# Side-chain swaps in a minibinder against a GIY-YIG protein

The target is a GIY-YIG domain-containing protein from Paracoccaceae.

Target sequence: METYRGVEITDSYFTGHPSMIFSTLVRSISAICRFDRPVYLYYIGVASGYNHYSALARRIDQKKLEYQTTRMNLIYQSSSERNTRKLEADLVDHFQYIKADDRVWNSTGGGGGRRGSGPLFYLYLATSHAF

Starting binder sequence: DNEELDELIQQIQDLIDEIRNGVKSEEELRKKLLRLFRLLDELDDLVEEIERRSEEEGDEDGEITKELREMVKHVTEQVDQLIDEYFQ

In silico complex, binder last:
């Protein structure tokens, strides 16, 4: 596990069309955020940039301040902003309403306030751990 | 023509100055840093819009784009410095 900007960061991710990858992303997030793990808070977001370091740098600092994030989990990458934002919205909806997980701190609807020109778009999962 | 840009840059500079002159609590500092990130996001969005318009108007050699990118870089570096100091 690499450390970057004071948090643990992963460097592997899924790719693919939302219709093909959604259930895989649900399983990945579920595994990271299992109730028997010390995760007490998590946030699903989108960032953009030329690579995951540049894309996530500002988000890492922001989530450290906002939620005391301890790990930044890279989940998905695409060159399509539309696909990435659709997955963000669908995943937030799934965990807030289908799973009804109270630990999800996303605002209703997800995807708020984010803009970016790319060229790559990343879904990330910011987690806060009680140790 | 860039009145919105000038105003946004002034807001960012004012906030940087507020932080450098001192804040009364850790919570206040955290709130100001978070606001700074939101303003930087707004700056990036505005600059991208300006760049798009300049391309449509035939900005030869990308001179407007270069100037905007250097300005954004300078402002972003100032914020990065404050963040590094905070987490130090």
């Amino acid at each position: 596990m690499e450390t970057y900007r004071g948090v643990e960061i992963t460097d592997s991710y899924f790719t693919g069309h939302p219709s093909m990858i959604f259930s895989t992303l649900v399983r990945s997030i579920s595994a990271i955020c299992r109730f028997d793990r010390p995760v007490y808070l998590y946030y699903i977001g989108v960032a953009s940039g030329y690579n995951h370091y540049s894309a996530l740098a500002r988000r890492i600092d922001q989530k450290k301040l906002e939620y005391q994030t301890t790990r930044m989990n890279l989940i998905y990458q695409s060159s399509s902003e539309r696909n990435t934002r659709k997955l963000e919205a669908d995943l937030v909806d799934h965990f807030q309403y289908i799973k009804a997980d109270d630990r999800v701190w996303n605002s209703t609807g997800g995807g708020g306030g984010r803009r970016g020109s790319g060229p790559l778009f990343y879904l990330y999962l910011a987690t806060s751990h009680a140790f | 023509d860039n009145e919105e840009l000038d105003e946004l840059i002034q807001q960012i500079q004012d906030l940087i100055d507020e932080i450098r002159n001192g804040v009364k609590s850790e919570e206040e500092l955290r709130k100001k840093l978070l606001r700074l990130f939101r303003l930087l996001d707004e700056l990036d969005d505005l600059v991208e819009e300006i760049e798009r318009r300049s391309e449509e108007e035939g900005d030869e050699d990308g001179e407007i784009t270069k100037e905007l990118r250097e300005m954004v870089k300078h402002v972003t570096e100032q914020v990065d410095q404050l963040i590094d100091e905070y987490f130090q």

Every structure here is a computed model of target and binder, and every outcome is a prediction rather than a measurement.

## Mutant 1

What do L34K, F37N and D41N, all in helix 2, do to the starting binder?

Result: Predicted affinity decreases sharply. Binder Leu34 and Phe37 originally cover target Gln62 and Leu65, while Asp41 forms salt bridges with target Arg58 and Arg59. The mutant has no reliable pose, plausibly because it gives up both nonpolar packing and charge pairing. The swaps are discarded.

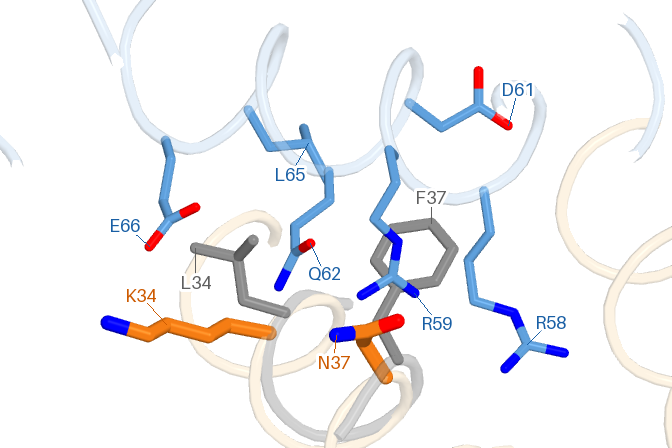
F37N and L34K overlaid on the earlier pose near target Gln62 and Leu65, with old side chains gray, new ones orange and target residues blue. Each close-up shows one of several predicted models, with close polar atoms joined by dashes; only those that persist from model to model count as bonds in the text.

## Mutant 2

How does the starting binder respond to L34Y, F37M and I83H?

Result: It is predicted to bind far more weakly, and cannot be placed with confidence. Tyrosine may be too bulky where Leu34 meets target Leu65, and histidine is more polar than Ile83, which rests against target Asp61 from helix 3.

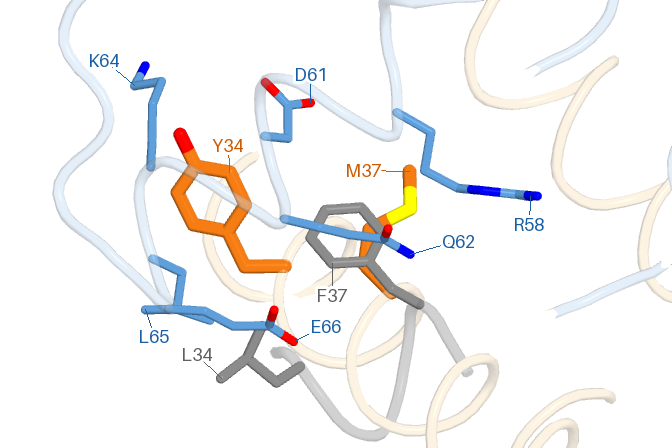
F37M and L34Y beside target Arg58, Gln62 and Leu65.

## Mutant 3

What follows from L33V, I83G and F87V?

Result: These swaps are expected to hurt badly. Binder Leu33 and Phe87 both touch target Leu65, and Ile83 touches target Asp61. All three shrink, and no dependable pose remains. The smaller residues probably fall short of the target, and glycine may also loosen helix 3.

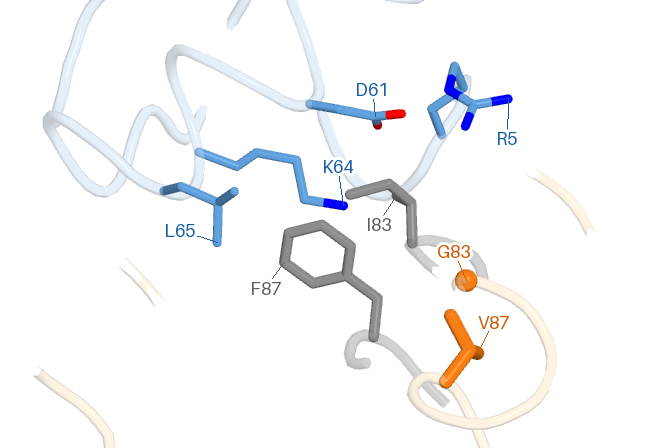
F87V and I83G on the earlier pose, near target Asp61, Lys64 and Leu65.

## Mutant 4

How do F37D, L40V and E48Q affect the complex?

Result: They are predicted to destabilize it severely, so the starting binder remains the best design so far. Leu40 and Glu48 had touched target Arg58 and Ser117, respectively. The new contacts are uncertain, but replacing Phe37 with an acid beside target Asp61 could trade packing for repulsion.

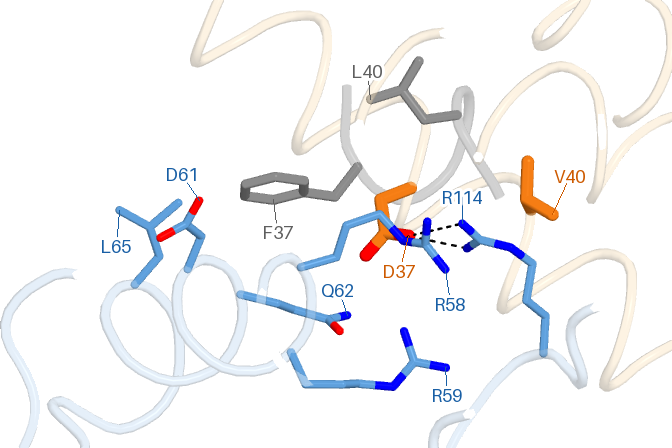
F37D and L40V with target Arg58, Asp61 and Gln62.

## Mutant 5

What happens with F37L, R38D and I83V?

Result: Predicted affinity increases, and all three swaps are carried forward. Leu37 keeps the contacts with target Arg58, Asp61 and Gln62 but lets go of Leu65, while Val83 still touches target Asp61. Arg38 had no lasting partner, whereas Asp38 hydrogen-bonds to target Gln62.

Elsewhere, binder Asp41 also gains a hydrogen bond to target Gln62, Glu42 reaches target Arg114, and Phe87 meets target Arg5. Turning a positive charge negative plausibly suits this arginine-rich surface, though no single swap can take the credit.

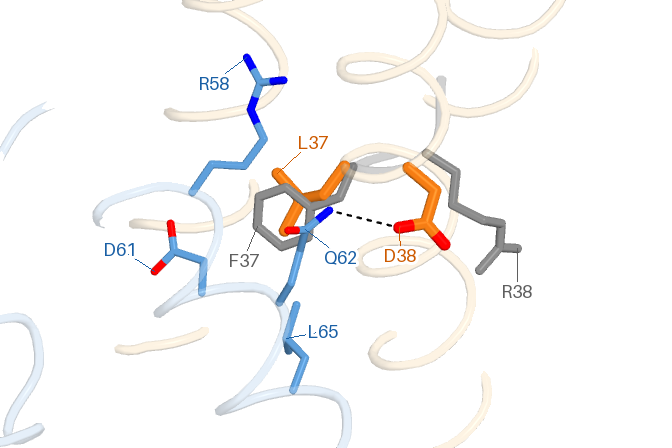
F37L and R38D facing target Arg58, Asp61, Gln62 and Leu65.

## Mutant 6

What do R30I, L37Q and D45W do to mutant 5?

Result: They are expected to reduce affinity greatly, and the pose becomes uncertain. Binder Arg30 had hydrogen-bonded to the backbone of target Leu65, and Asp45 had formed a salt bridge with target Arg114. Neither replacement can make the same bond, and Gln37 brings a polar group into a packed position.

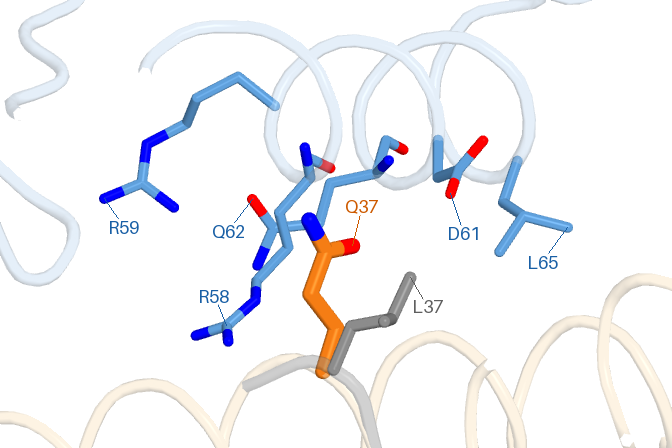
L37Q on the earlier pose, among target Arg58, Asp61 and Gln62.

## Mutant 7

How do R30A, L33Q and D45E fare?

Result: Much weaker binding is predicted, with no trustworthy pose. Alanine cannot supply Arg30's hydrogen bond to the backbone of target Leu65, a residue that binder Leu33 only grazes. Glu45 keeps the charge that paired with target Arg114, so any cost there would presumably come from its length.

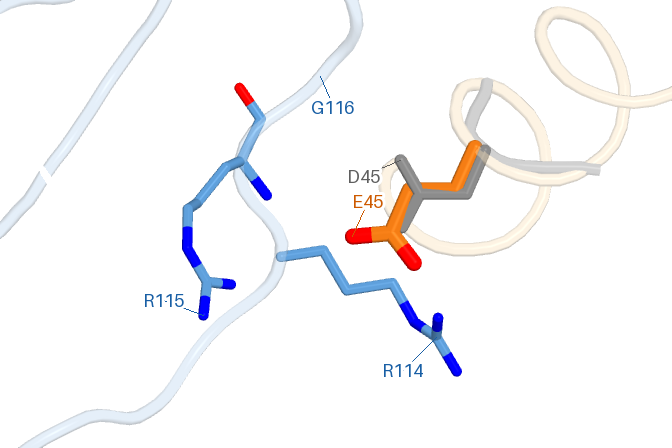
D45E on the earlier pose, beside target Arg114 and Arg115.

## Mutant 8

What is the effect of R30H, L34S and V83D?

Result: Predicted affinity falls steeply, and the binder finds no clear placement. Serine is probably too small and polar to replace Leu34 against target Gln62, Leu65 and Glu66. His30 may not reach the target backbone, and Asp83 may repel target Asp61.

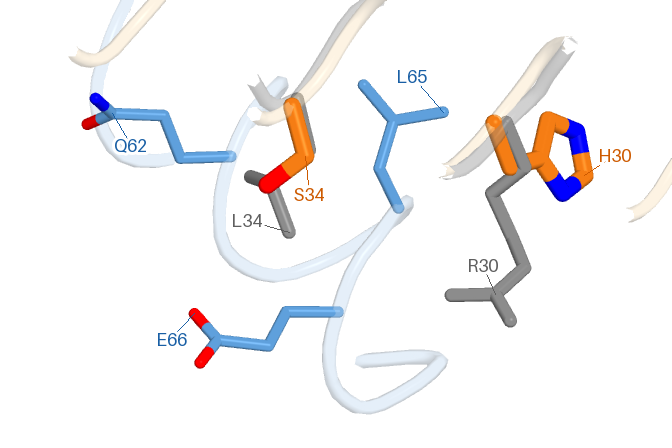
L34S and R30H on the earlier pose, near target Gln62, Leu65 and Glu66.

## Mutant 9

What if helix 3 takes V83E, D84S and F87L?

Result: The swaps are predicted to destabilize the complex greatly, leaving its geometry unresolved. Glu83 would put an acid beside target Asp61, and Ser84 cannot keep the salt bridge with target Arg5. Leu87 offers less surface than the ring that lay against target Arg5, Lys64 and Leu65.

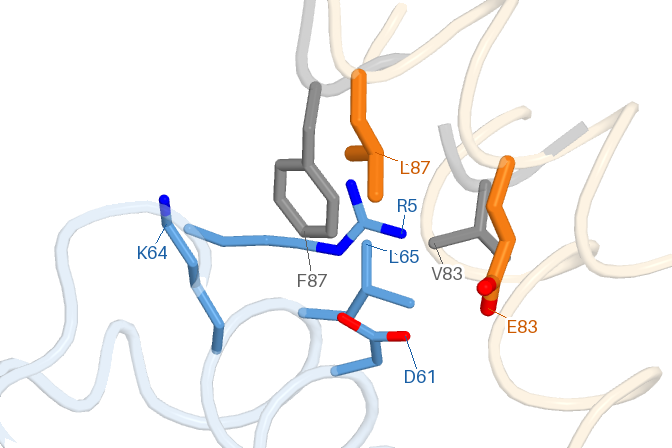
F87L and V83E on the earlier pose, with target Arg5, Asp61 and Leu65.

## Mutant 10

How does the binder fare with D41N, E48K and F87R?

Result: It is predicted to bind much more weakly, without a convincing pose. Asn41 lacks the charge that paired with target Arg58 and Arg59, and the residues touching target Ser117 and Lys64 become basic. Each swap makes the binder more positive, which likely works against it at this positive site.

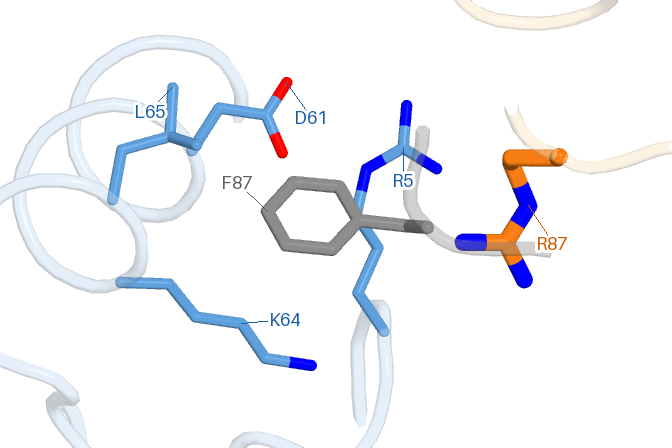
F87R on the earlier pose, near target Arg5, Lys64 and Leu65.

## Mutant 11

What comes of D38F, D44N and E48L?

Result: Predicted affinity decreases markedly. Phe38 touches target Gln62 without the former hydrogen bond, and Asn44 only brushes target Arg58, with which Asp44 had a salt bridge. Leu48 still meets target Ser117, but binder Glu42 and Phe87 lose target Arg114 and Arg5, respectively. Packing seems a poor substitute for these polar bonds.

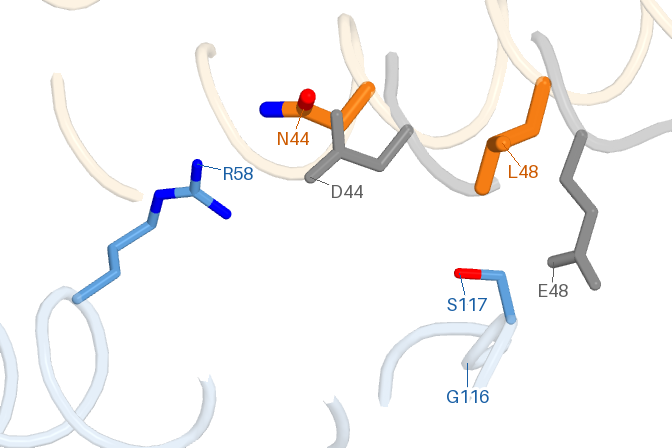
E48L and D44N with target Arg58 and Ser117.

## Mutant 12

Do R30L, L34F and L40M change the prediction?

Result: They are expected to hurt greatly, and no reliable pose emerges. Leu30 cannot make arginine's hydrogen bond to the target backbone. The other swaps stay nonpolar where leucines met target Leu65 and Arg58, so shape may matter too, though the effects cannot be separated.

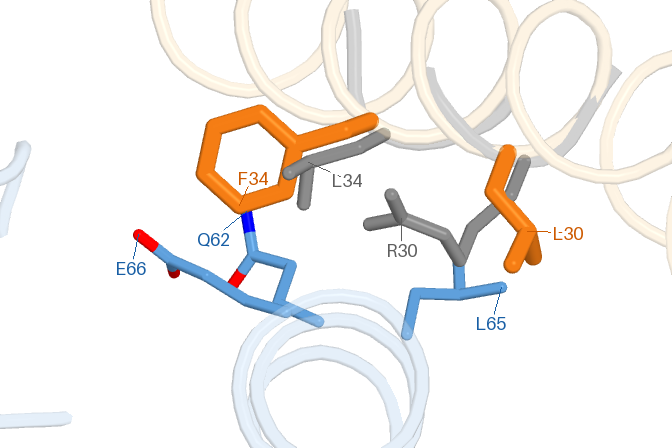
L34F and R30L on the earlier pose, beside target Gln62, Leu65 and Glu66.

## Mutant 13

What about L40K, E42Y and F87Y?

Result: A large decrease in affinity is predicted. Lys40 loses leucine's contact with target Arg58, perhaps through repulsion, and binder Leu37 loses that partner too. Tyr42 still touches target Arg114, but Tyr87 retains only target Lys64.

Binder Asp38 and Asp41 exchange their hydrogen bonds to target Gln62 for salt bridges with target Arg114, and Arg30 bonds to the backbone of target Glu66. These gains apparently do not offset the losses.

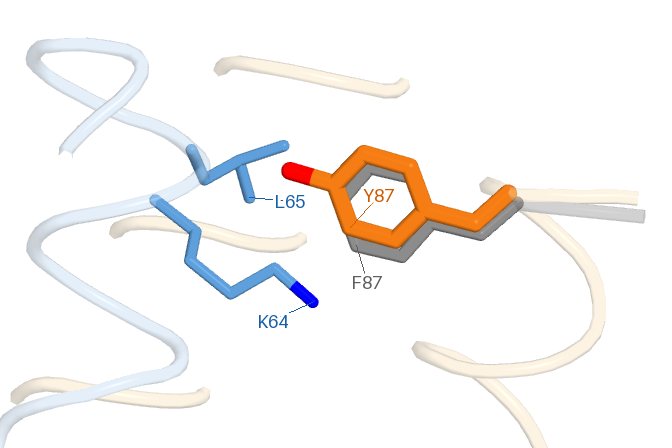
F87Y near target Lys64 and Leu65, with the old binder overlaid on the new pose.

## Mutant 14

How do D38S, D41N and F87H play out?

Result: They are expected to reduce affinity severely, and the new contacts are uncertain. Both aspartates had hydrogen-bonded to target Gln62, and Asp41 also paired with target Arg58 and Arg59. Neutral replacements forfeit the charge attraction, while histidine probably suits target Leu65 less well than phenylalanine does.

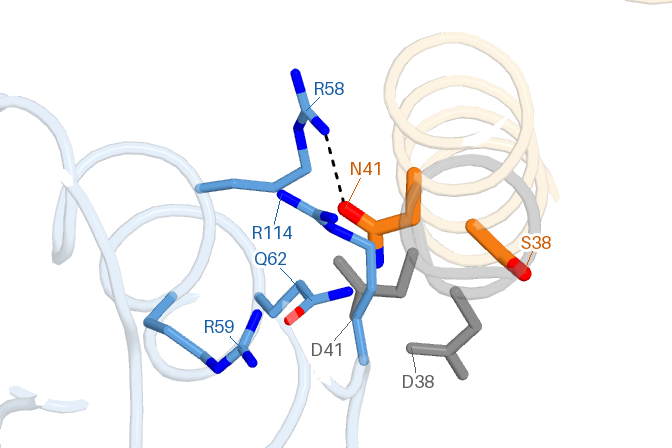
D41N and D38S with target Arg58, Arg59 and Gln62.

## Mutant 15

What do L37Q, D38N and V83K bring?

Result: Binding is predicted to be far weaker, and mutant 5 remains the best design so far. Lys83 could in principle pair with target Asp61, but no credible pose supports that. Losing two nonpolar side chains beside that residue, plus the acid facing target Gln62, may explain the drop.

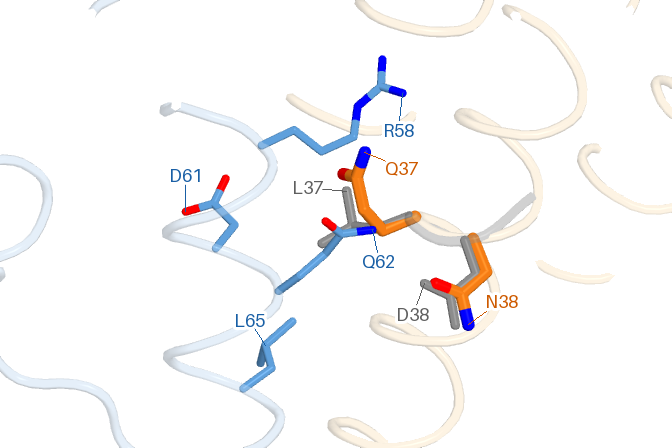
L37Q and D38N on the earlier pose, near target Arg58, Asp61 and Gln62.

## Mutant 16

How does the complex respond to E42Q, E49D and D84H?

Result: The swaps are predicted to stabilize it, and all three join the best design so far. Glu49 had no steady partner, but the shorter Asp49 forms a salt bridge with target Arg115. Binder Asp44 gains another with target Arg114.

Meanwhile, Gln42 leaves target Arg114, His84 and Phe87 are out of contact with target Arg5, and Asp38 and Asp41 lose their hydrogen bonds to target Gln62. Better charge pairing with the target's arginine loop may outweigh these losses, although no swap is tested alone.

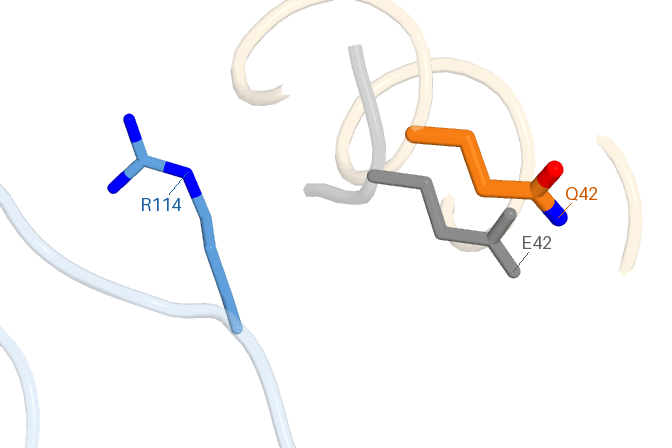
E42Q beside target Arg114.

## Mutant 17

What happens when mutant 16 takes R30Y, L37F and D41E?

Result: Predicted affinity drops steeply, with no settled pose. Phe37 was compatible with the starting interface, which casts some suspicion on the other swaps. Tyr30 may miss the backbone of target Leu65, and the longer Glu41 may fit poorly against target Arg58 and Arg59.

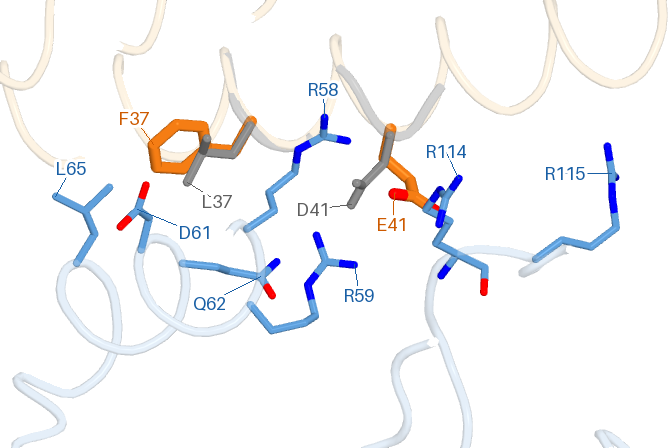
L37F and D41E on the earlier pose, among target Arg58, Arg59 and Gln62.

## Mutant 18

Where do L40Q, D41Q and F87W lead?

Result: The mutant is predicted to bind far more weakly. Gln40 loses contact with target Arg58, and Gln41 merely skims target Arg58 and Arg59, without salt bridges. Trp87 still covers target Lys64 and Leu65, but the binder shifts, and its Arg30, Leu34 and Leu37 each lose some packing. This suggests that positions 40 and 41 help anchor helix 2.

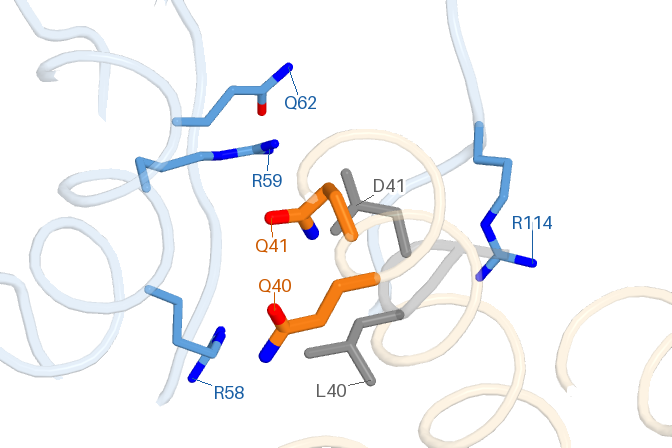
D41Q and L40Q with target Arg58, Arg59 and Arg114.

## Mutant 19

What is the effect of D45E, D49F and V83L?

Result: They are expected to reduce affinity and are not kept. Glu45 touches target Arg114 and Arg115 but loses the salt bridge to the former. Phe49 gives up the bridge to target Arg115 and finds no lasting partner. Leu83 still meets target Asp61, so lost charge pairing is the likelier cause.

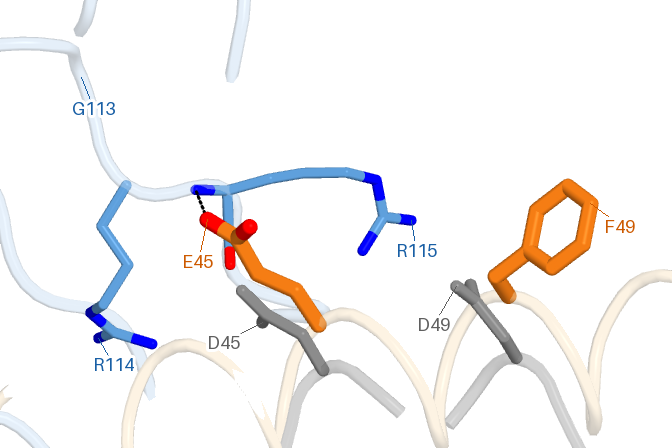
D45E and D49F near target Arg114 and Arg115.

## What does this target want from a binder?

The best design overall is mutant 16, which carries F37L, R38D, E42Q, E49D, I83V and D84H. It is predicted to bind far more tightly than the starting binder, with a confidently modeled interface.

Final binder sequence: DNEELDELIQQIQDLIDEIRNGVKSEEELRKKLLRLLDLLDQLDDLVEDIERRSEEEGDEDGEITKELREMVKHVTEQVDQLVHEYFQ

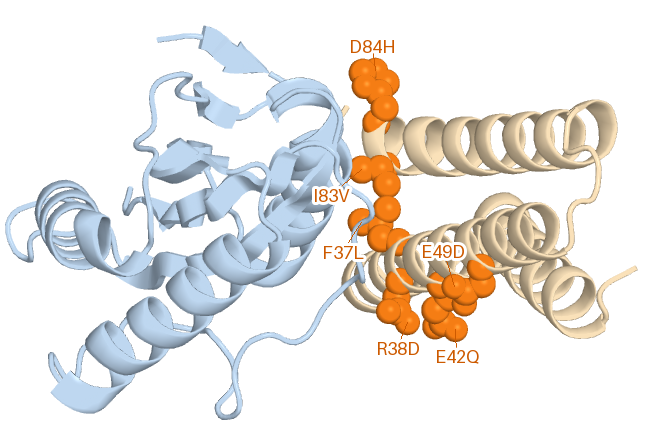
The final complex, with the target pale blue, the binder pale orange and side chains that differ from the start as orange spheres.

The predictions favor a row of acids along binder helix 2. Asp41 pairs with target Arg58 and Arg59, and Asp44 with target Arg58 and Arg114. Asp45 and Glu48 also pair with target Arg114, and Asp49 with target Arg115. On helix 3, Asp80 pairs with target Arg5, despite lying near the like charge of target Asp61.

They also favor nonpolar packing along the target helix from Arg58 to Glu66. The binder supplies leucines at 33, 34, 37 and 40, a compact valine at 83, and the rings of Tyr86 and Phe87 against target Leu65. Binder Arg30 adds a hydrogen bond to that leucine's backbone.

The predictions disfavor polar residues at binder positions 34, 37, 40 and 83, neutralizing Asp41 or Asp44, and replacing Arg30 or Phe87. Even glutamate at 41 or 45 appears only in mutants with lower predicted affinity, so reach may matter alongside charge. Because every mutant combines swaps, these preferences for individual positions remain inferences.